# Mutating a nanobody against a Rhizorhabdus response regulator

A phenylalanine stood out at this site on a Rhizorhabdus response regulator, its aromatic ring projecting from a loop with aspartates close by. The binder was a nanobody of 123 residues.

Target sequence, possibly a single domain of the protein: MDSQSRDSVVLRMKILFIDDDRMLLGVVGEMLSGIGHQVEMISDPYEAILYSQNKLFDIDLIIADIHMPKMSGITVVRKIREMHPDVAAIFLTGNVDIAVPGTVLRKPCTLAGLEKAIAEVAGGRRQGMVFQA

Starting nanobody: QVQLQESGGGLVQAGGSLRLSCAASGQTFSIIKMGWFRQAPGKEREFVALIYSSDGSTYYADSVQGRFTISRDNAETTVYLQMNSLKPEDTAVYYCAARVRRPNGVRPGITYWGQGTQVTVSS

This is the structural model for those sequences.
Amino acid sequence: MDSQSRDSVVLRMKILFIDDDRMLLGVVGEMLSGIGHQVEMISDPYEAILYSQNKLFDIDLIIADIHMPKMSGITVVRKIREMHPDVAAIFLTGNVDIAVPGTVLRKPCTLAGLEKAIAEVAGGRRQGMVFQA
Amino acid sequence: QVQLQESGGGLVQAGGSLRLSCAASGQTFSIIKMGWFRQAPGKEREFVALIYSSDGSTYYADSVQGRFTISRDNAETTVYLQMNSLKPEDTAVYYCAARVRRPNGVRPGITYWGQGTQVTVSS
């Protein structure tokens, strides 16, 4: 009843969410689930890469923290894309603006910010953009 | 709308070979990638092999690398899985899957699954 009960152009996604901050994983994961997405939350970047190797049709979007001790989110996404070249990605950053290949979302994450970033990578901007078309 | 029909499953002795086929029908021009997955009793479905429509790039699970080959026909509507040097641990129901692009280009695409074909490898 979740994603099919709304007229949104943003469809339910299977999200791999990678962040070494376990509290943030819980909070943001709950926000994402609350708006209808399926979320796999992984705090260890090596575990995330291994998970992705067996889920080639079951990952629609990666959300990854940039600054993680074991491996940067940029590197994690690059490695996952070796077998998932078509996967969309959103990068989270706490404070420092650096060159990032993709959509960036600043912490702290709001529900509106997450929805906007997801719509952008999904290619859906139907509500506000209907007036232009 | 894409429909997938697997064929070619059966019983084979360890060390033998088997070739699976998956025929796609319907709006097949929108297929992004096709692949094979398998599920043994009591286990999660796992990736086996994948081929991208755009450039024919192929990818394999570590457990089948060097033994299995995914390929497609000239019309790119049928994919094959050639399974050589089969082991008892390859016993599973094998499913074909296709990721299909939506007409409006919005992500995610739609995934269609076949009904599965049983492969049993006896020792």

All structures and changes in binding described here were computed, and none was measured. Residues are numbered sequentially along each chain, not by an antibody scheme.

At the start, that phenylalanine, target F57, lay against nanobody K33, F37, L50, A97, R99 and T111. CDR2 faced target M83, P85 and D86, while CDR3 reached target L11, M13, D60 and A122. Every mutation was made in the nanobody, and each mutant was compared with the parent sequence, the best design up to that point.

## Y52F

Y52F gave a predicted gain and entered the parent sequence. In CDR2, the tyrosine had rested against target P85 and hydrogen-bonded to D86, whereas the phenylalanine met target M83. The pose shifted: nanobody I32 reached target P85 and D86, nanobody R99 bonded to the backbone of target I59, and nanobody K33 lost its salt bridge to D86. Removing the hydroxyl may have let the ring settle against the nonpolar methionine.

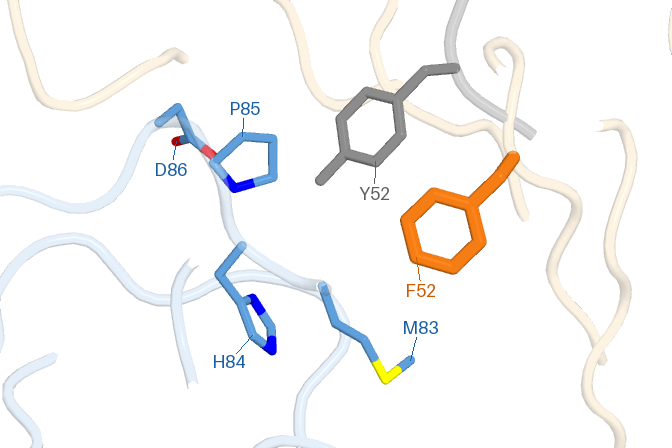
Y52F beside target M83, H84, P85 and D86, with the old side chain in gray, the new one in orange and target residues in blue. The close-ups each come from a single predicted structure, whose polar contacts are dashed; the text counts only contacts that most of the models share.

## N104D

A predicted loss followed N104D, and the mutant was dropped. Neither residue at this CDR3 position held a lasting contact with the target. Nearby, nanobody R102 lost its hydrogen bond to the backbone of target A122, while nanobody R107 moved from target R81 toward A122 and G123. These mixed changes did not clearly explain the result.

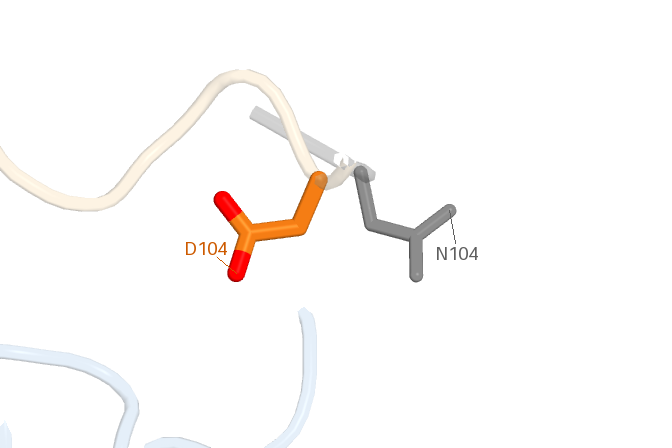
N104D, with the old binder laid onto the new pose and no target residue near enough to draw.

## R99K+R102S+V106L

R99K+R102S+V106L produced a large predicted loss, and the nanobody could no longer be placed reliably. In the parent's CDR3, R99 had touched target F57, bonded to the I59 backbone and formed salt bridges with D58, D60 and D86. Nanobody R102 had bonded to the backbone of target A122, and V106 had no regular partner. Lysine keeps the charge but lacks arginine's broad hydrogen-bonding group, making R99K a plausible cause, though it was not tested alone.

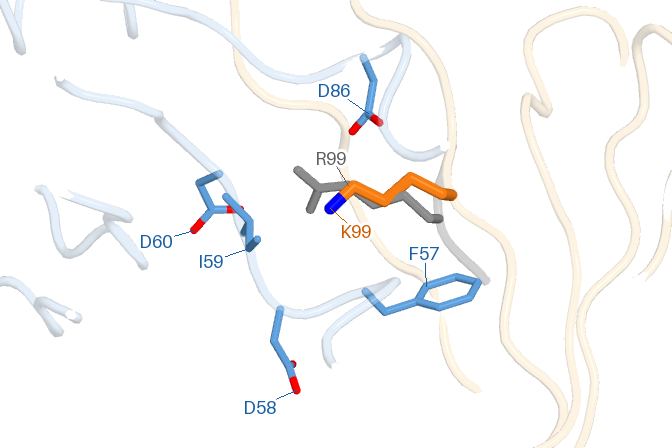
R99K among target F57, D58, I59, D60 and D86.

## K33A+R107L+G109S

The predicted loss from K33A+R107L+G109S was large. In CDR1, K33 had hydrogen-bonded to target H84 and the backbones of F57 and M83; alanine only touched F57. In CDR3, L107 met target A122 in place of the arginine's contacts with R81 and D86 through A88. Nanobody S109 grazed target D60, without the backbone bond that glycine had made to D86. The pose shifted, and the missing polar contacts probably mattered, but no single mutation could be blamed.

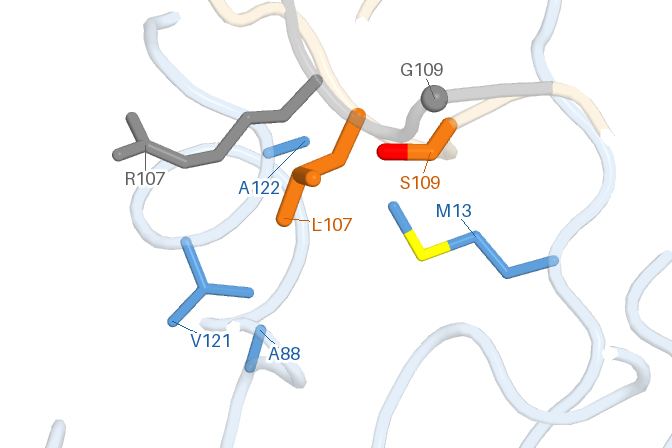
R107L and G109S near target M13, A88, V121 and A122, with the old binder laid onto the new pose.

## A98E+V106G+G109N

A98E+V106G+G109N brought a predicted gain, and all three CDR3 mutations were carried forward. Like the alanine before it, E98 only brushed target F57. G106 came lightly against target A122, and N109 hydrogen-bonded to target D86, which the glycine had reached through its backbone. In a shifted pose, nanobody R107 bonded to the backbones of target D86 and A122, while nanobody R102 let go of A122. An amide suits an aspartate partner and glycine may have eased the loop's turn, but their contributions were not separated.

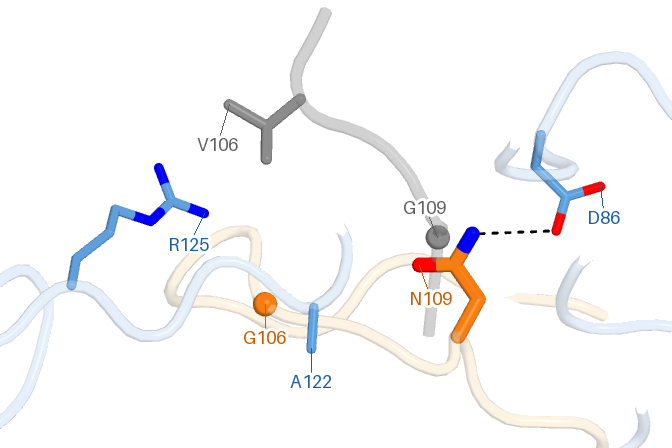
G109N and V106G near target D86, A122 and R125.

## P108T

P108T caused a large predicted loss. The CDR3 proline had lain against target L11, M13 and D60, and threonine kept only the last two. Nanobody R107 also lost its hold on target D86 and A88, and nanobody R99 its bond to the backbone of target I59. The spread of these changes suggested that the rigid proline had been shaping the loop for its neighbors.

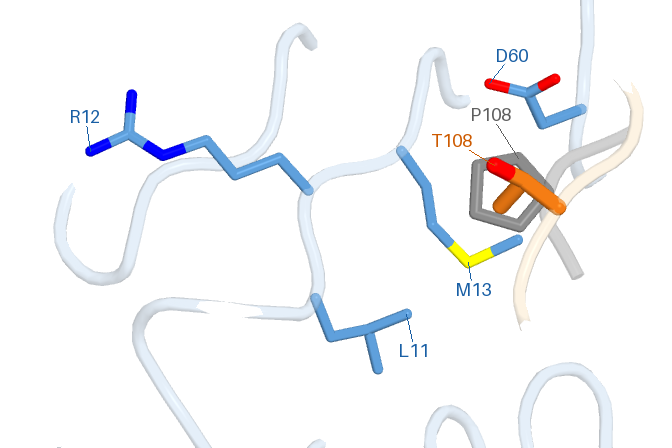
P108T beside target L11, R12, M13 and D60.

## K33W

With K33W, the predicted loss was large and no dependable pose emerged. In this parent, the lysine had run alongside target F57 and donated hydrogen bonds to the backbones of L56 and M83. A bulky, rigid indole probably could neither fit that space nor reach both carbonyls.

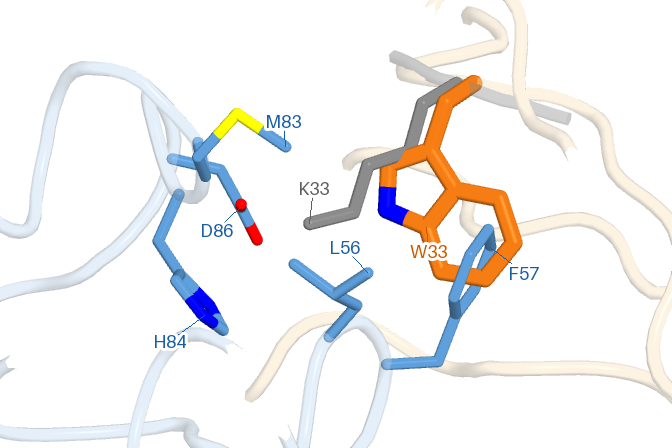
K33W, laid onto the earlier design's pose, near target L56, F57, M83, H84 and D86.

## D55S

D55S yielded a predicted gain and joined the parent sequence. Neither side chain at this CDR2 position was in sustained contact with the target. Elsewhere, nanobody K33 exchanged its bond to the target L56 backbone for bonds to the F57 backbone and H84. Nanobody F37 replaced F47 against target L56, and nanobody L50 left target F57. Removing a negative charge may have suited this aspartate-rich site, but the contacts offered no direct explanation.

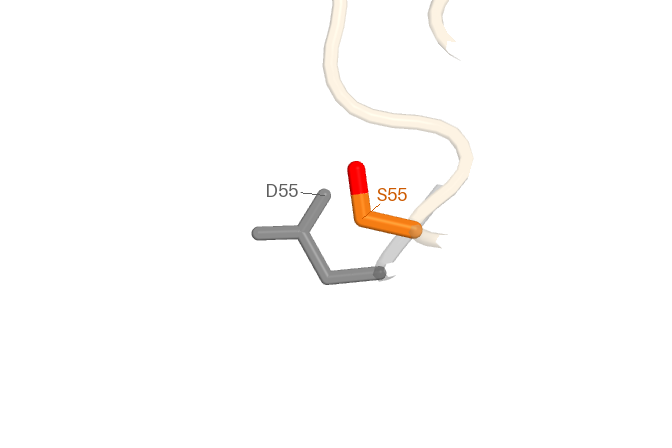
D55S, with no target residue close enough to be drawn.

## G35Y

G35Y led to a large predicted loss, with no trustworthy placement of the nanobody. The CDR1 glycine had sat at the very edge of contact with target F57. A tyrosine there probably filled the room that the target's ring needed.

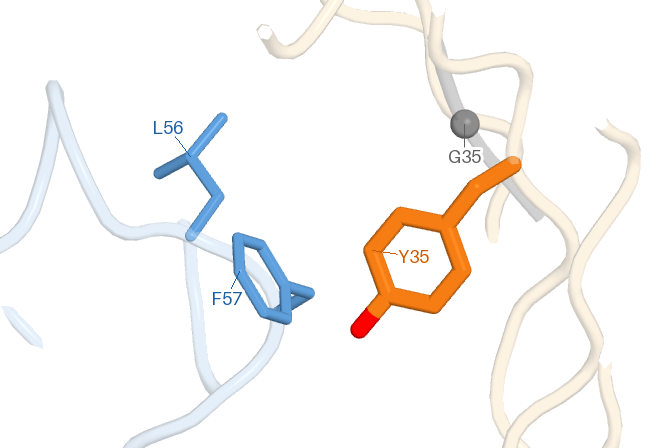
G35Y next to target L56 and F57.

## R107F

R107F left predicted binding essentially unchanged and was not kept. The arginine had lain along target A88, V121 and A122, with hydrogen bonds to the backbones of D86 and A122. Phenylalanine gave up those bonds but covered the same nonpolar patch and extended to target M13 and D60. The extra packing apparently balanced the lost bonds, so a positive charge did not seem essential here.

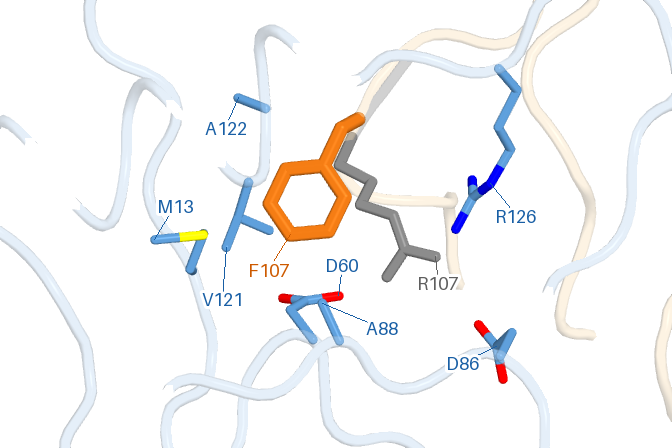
R107F with target M13, D60, D86, A88, V121, A122 and R126.

## G35P

For G35P, the outcome was a large predicted loss. Proline pressed more fully against target F57 than glycine had, but nanobody R99 lost its salt bridge to target D58, and nanobody T111 its hydrogen bond to the same residue. Together with G35Y, this suggested that added bulk here keeps the F57 loop from seating properly. Proline may also have strained the nanobody's strand.

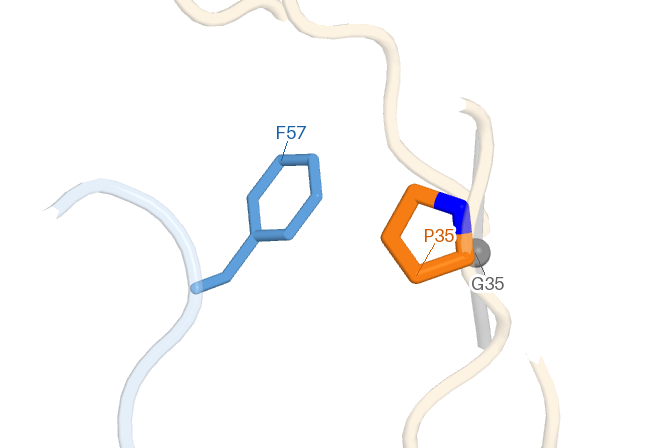
G35P against target F57.

## R99D

Reversing the charge with R99D gave a large predicted loss and left the pose unresolved. The arginine had been paired with target D58, D60 and D86. An aspartate among those carboxylates would be expected to repel them, and was probably too short to reach the backbone of target I59.

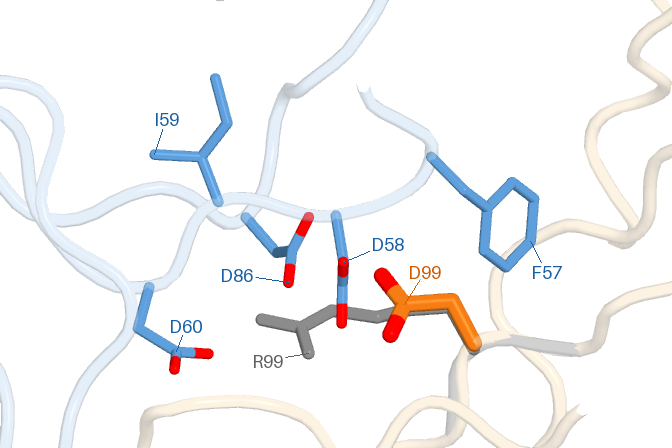
R99D, laid onto the earlier design's pose, among target F57, D58, I59, D60 and D86.

## F52Y+S54R+E98A

A large predicted loss came with F52Y+S54R+E98A, which undid two earlier mutations. Nanobody F52 had rested against target M83 and P85; tyrosine kept P85 and hydrogen-bonded to D86 and the M83 backbone. Nanobody position 54 stayed clear of the target, and position 98 still only skimmed F57. Nanobody K33 traded its bond to the target M83 backbone for a salt bridge with D86, and nanobody R99 lost its salt bridge to target D58. The direction agreed with the earlier preference for F52, although the other two mutations may have contributed.

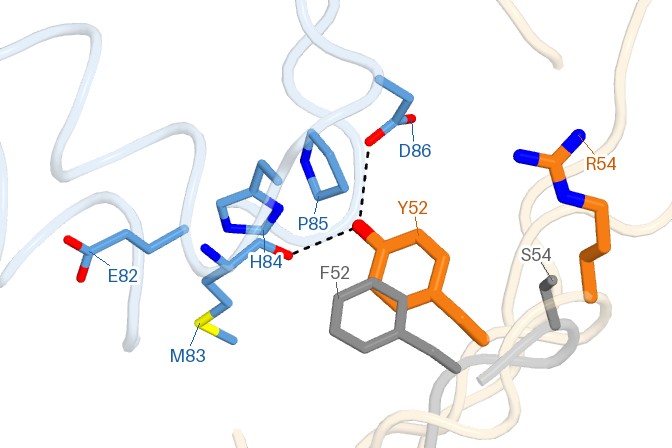
F52Y and S54R, shown with target E82, M83, H84, P85 and D86.

## R99Y

R99Y also resulted in a large predicted loss. Tyrosine retained the contact with target F57 but none of the arginine's salt bridges, nor its bond to the I59 backbone. Nanobody R101 picked up target D86, evidently without making up the difference. As with R99D, the likely problem was the removal of a positive group from the middle of the acidic cluster.

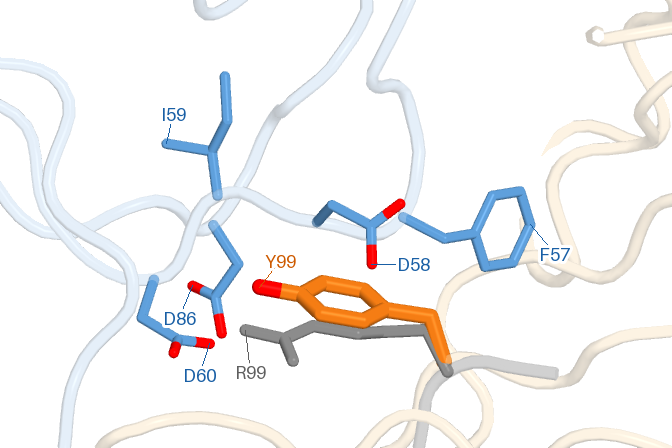
R99Y facing target F57, D58, I59, D60 and D86.

## L50G

L50G incurred a large predicted loss. In the parent, this CDR2 leucine only grazed target M83, yet glycine lost that contact and the nanobody adopted a different pose. So slight a contact hardly explained the result. The leucine may instead have supported the surrounding binding surface.

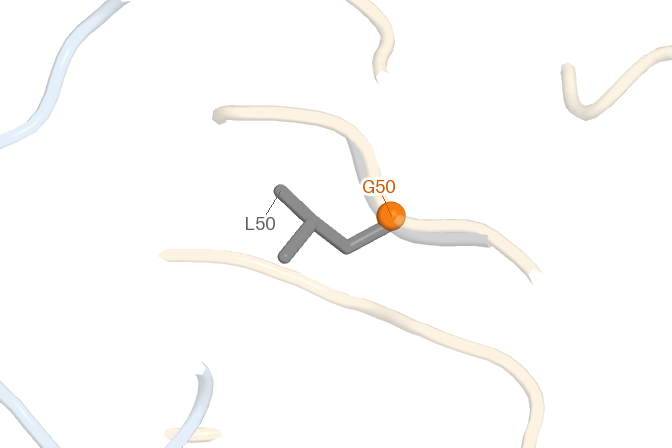
L50G, with the old binder laid onto the new pose and no target residue within drawing range.

## Y52F+D55S+A98E+V106G+G109N

The best design overall carried these five mutations. It showed a large predicted gain over the starting nanobody, and its interface was modelled with confidence.

Final nanobody: QVQLQESGGGLVQAGGSLRLSCAASGQTFSIIKMGWFRQAPGKEREFVALIFSSSGSTYYADSVQGRFTISRDNAETTVYLQMNSLKPEDTAVYYCAERVRRPNGGRPNITYWGQGTQVTVSS

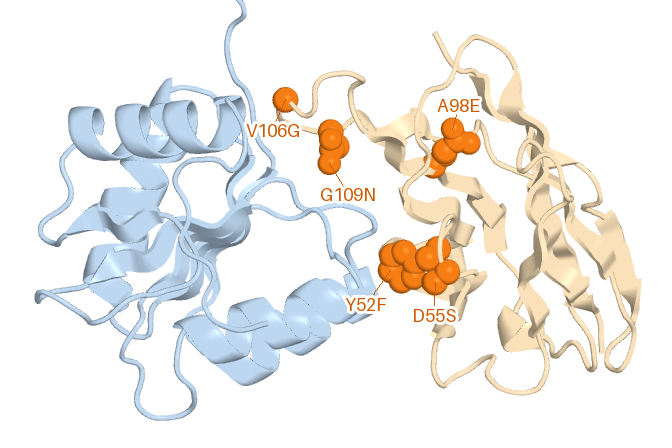
The whole final complex, with the target in pale blue, the binder in pale orange and side chains that differ from the start as orange spheres.

## What the predictions favored at this site

The predictions favored a close-fitting pocket for target F57, lined by nanobody K33, F37, A97, R99, T111 and W113, with glycine at 35 leaving room. The target's D58, D60 and D86 called for arginine at nanobody position 99. Lysine at 33 supplied hydrogen bonds to the target backbone, while nanobody T111 and N109 offered neutral partners to target D58 and D86.

Target M83 and P85 were best served by phenylalanine at nanobody position 52. The patch formed by target A88, V121 and A122 accepted either arginine or phenylalanine at 107. Nanobody P108 and L50 were worth keeping, probably in part for structural support.

The changes to avoid were added bulk at nanobody positions 33 and 35, loss of the arginine at 99, and removal of those supporting side chains. Aspartate was also disfavored at nanobody positions 55 and 104, although neither was in steady contact with the target.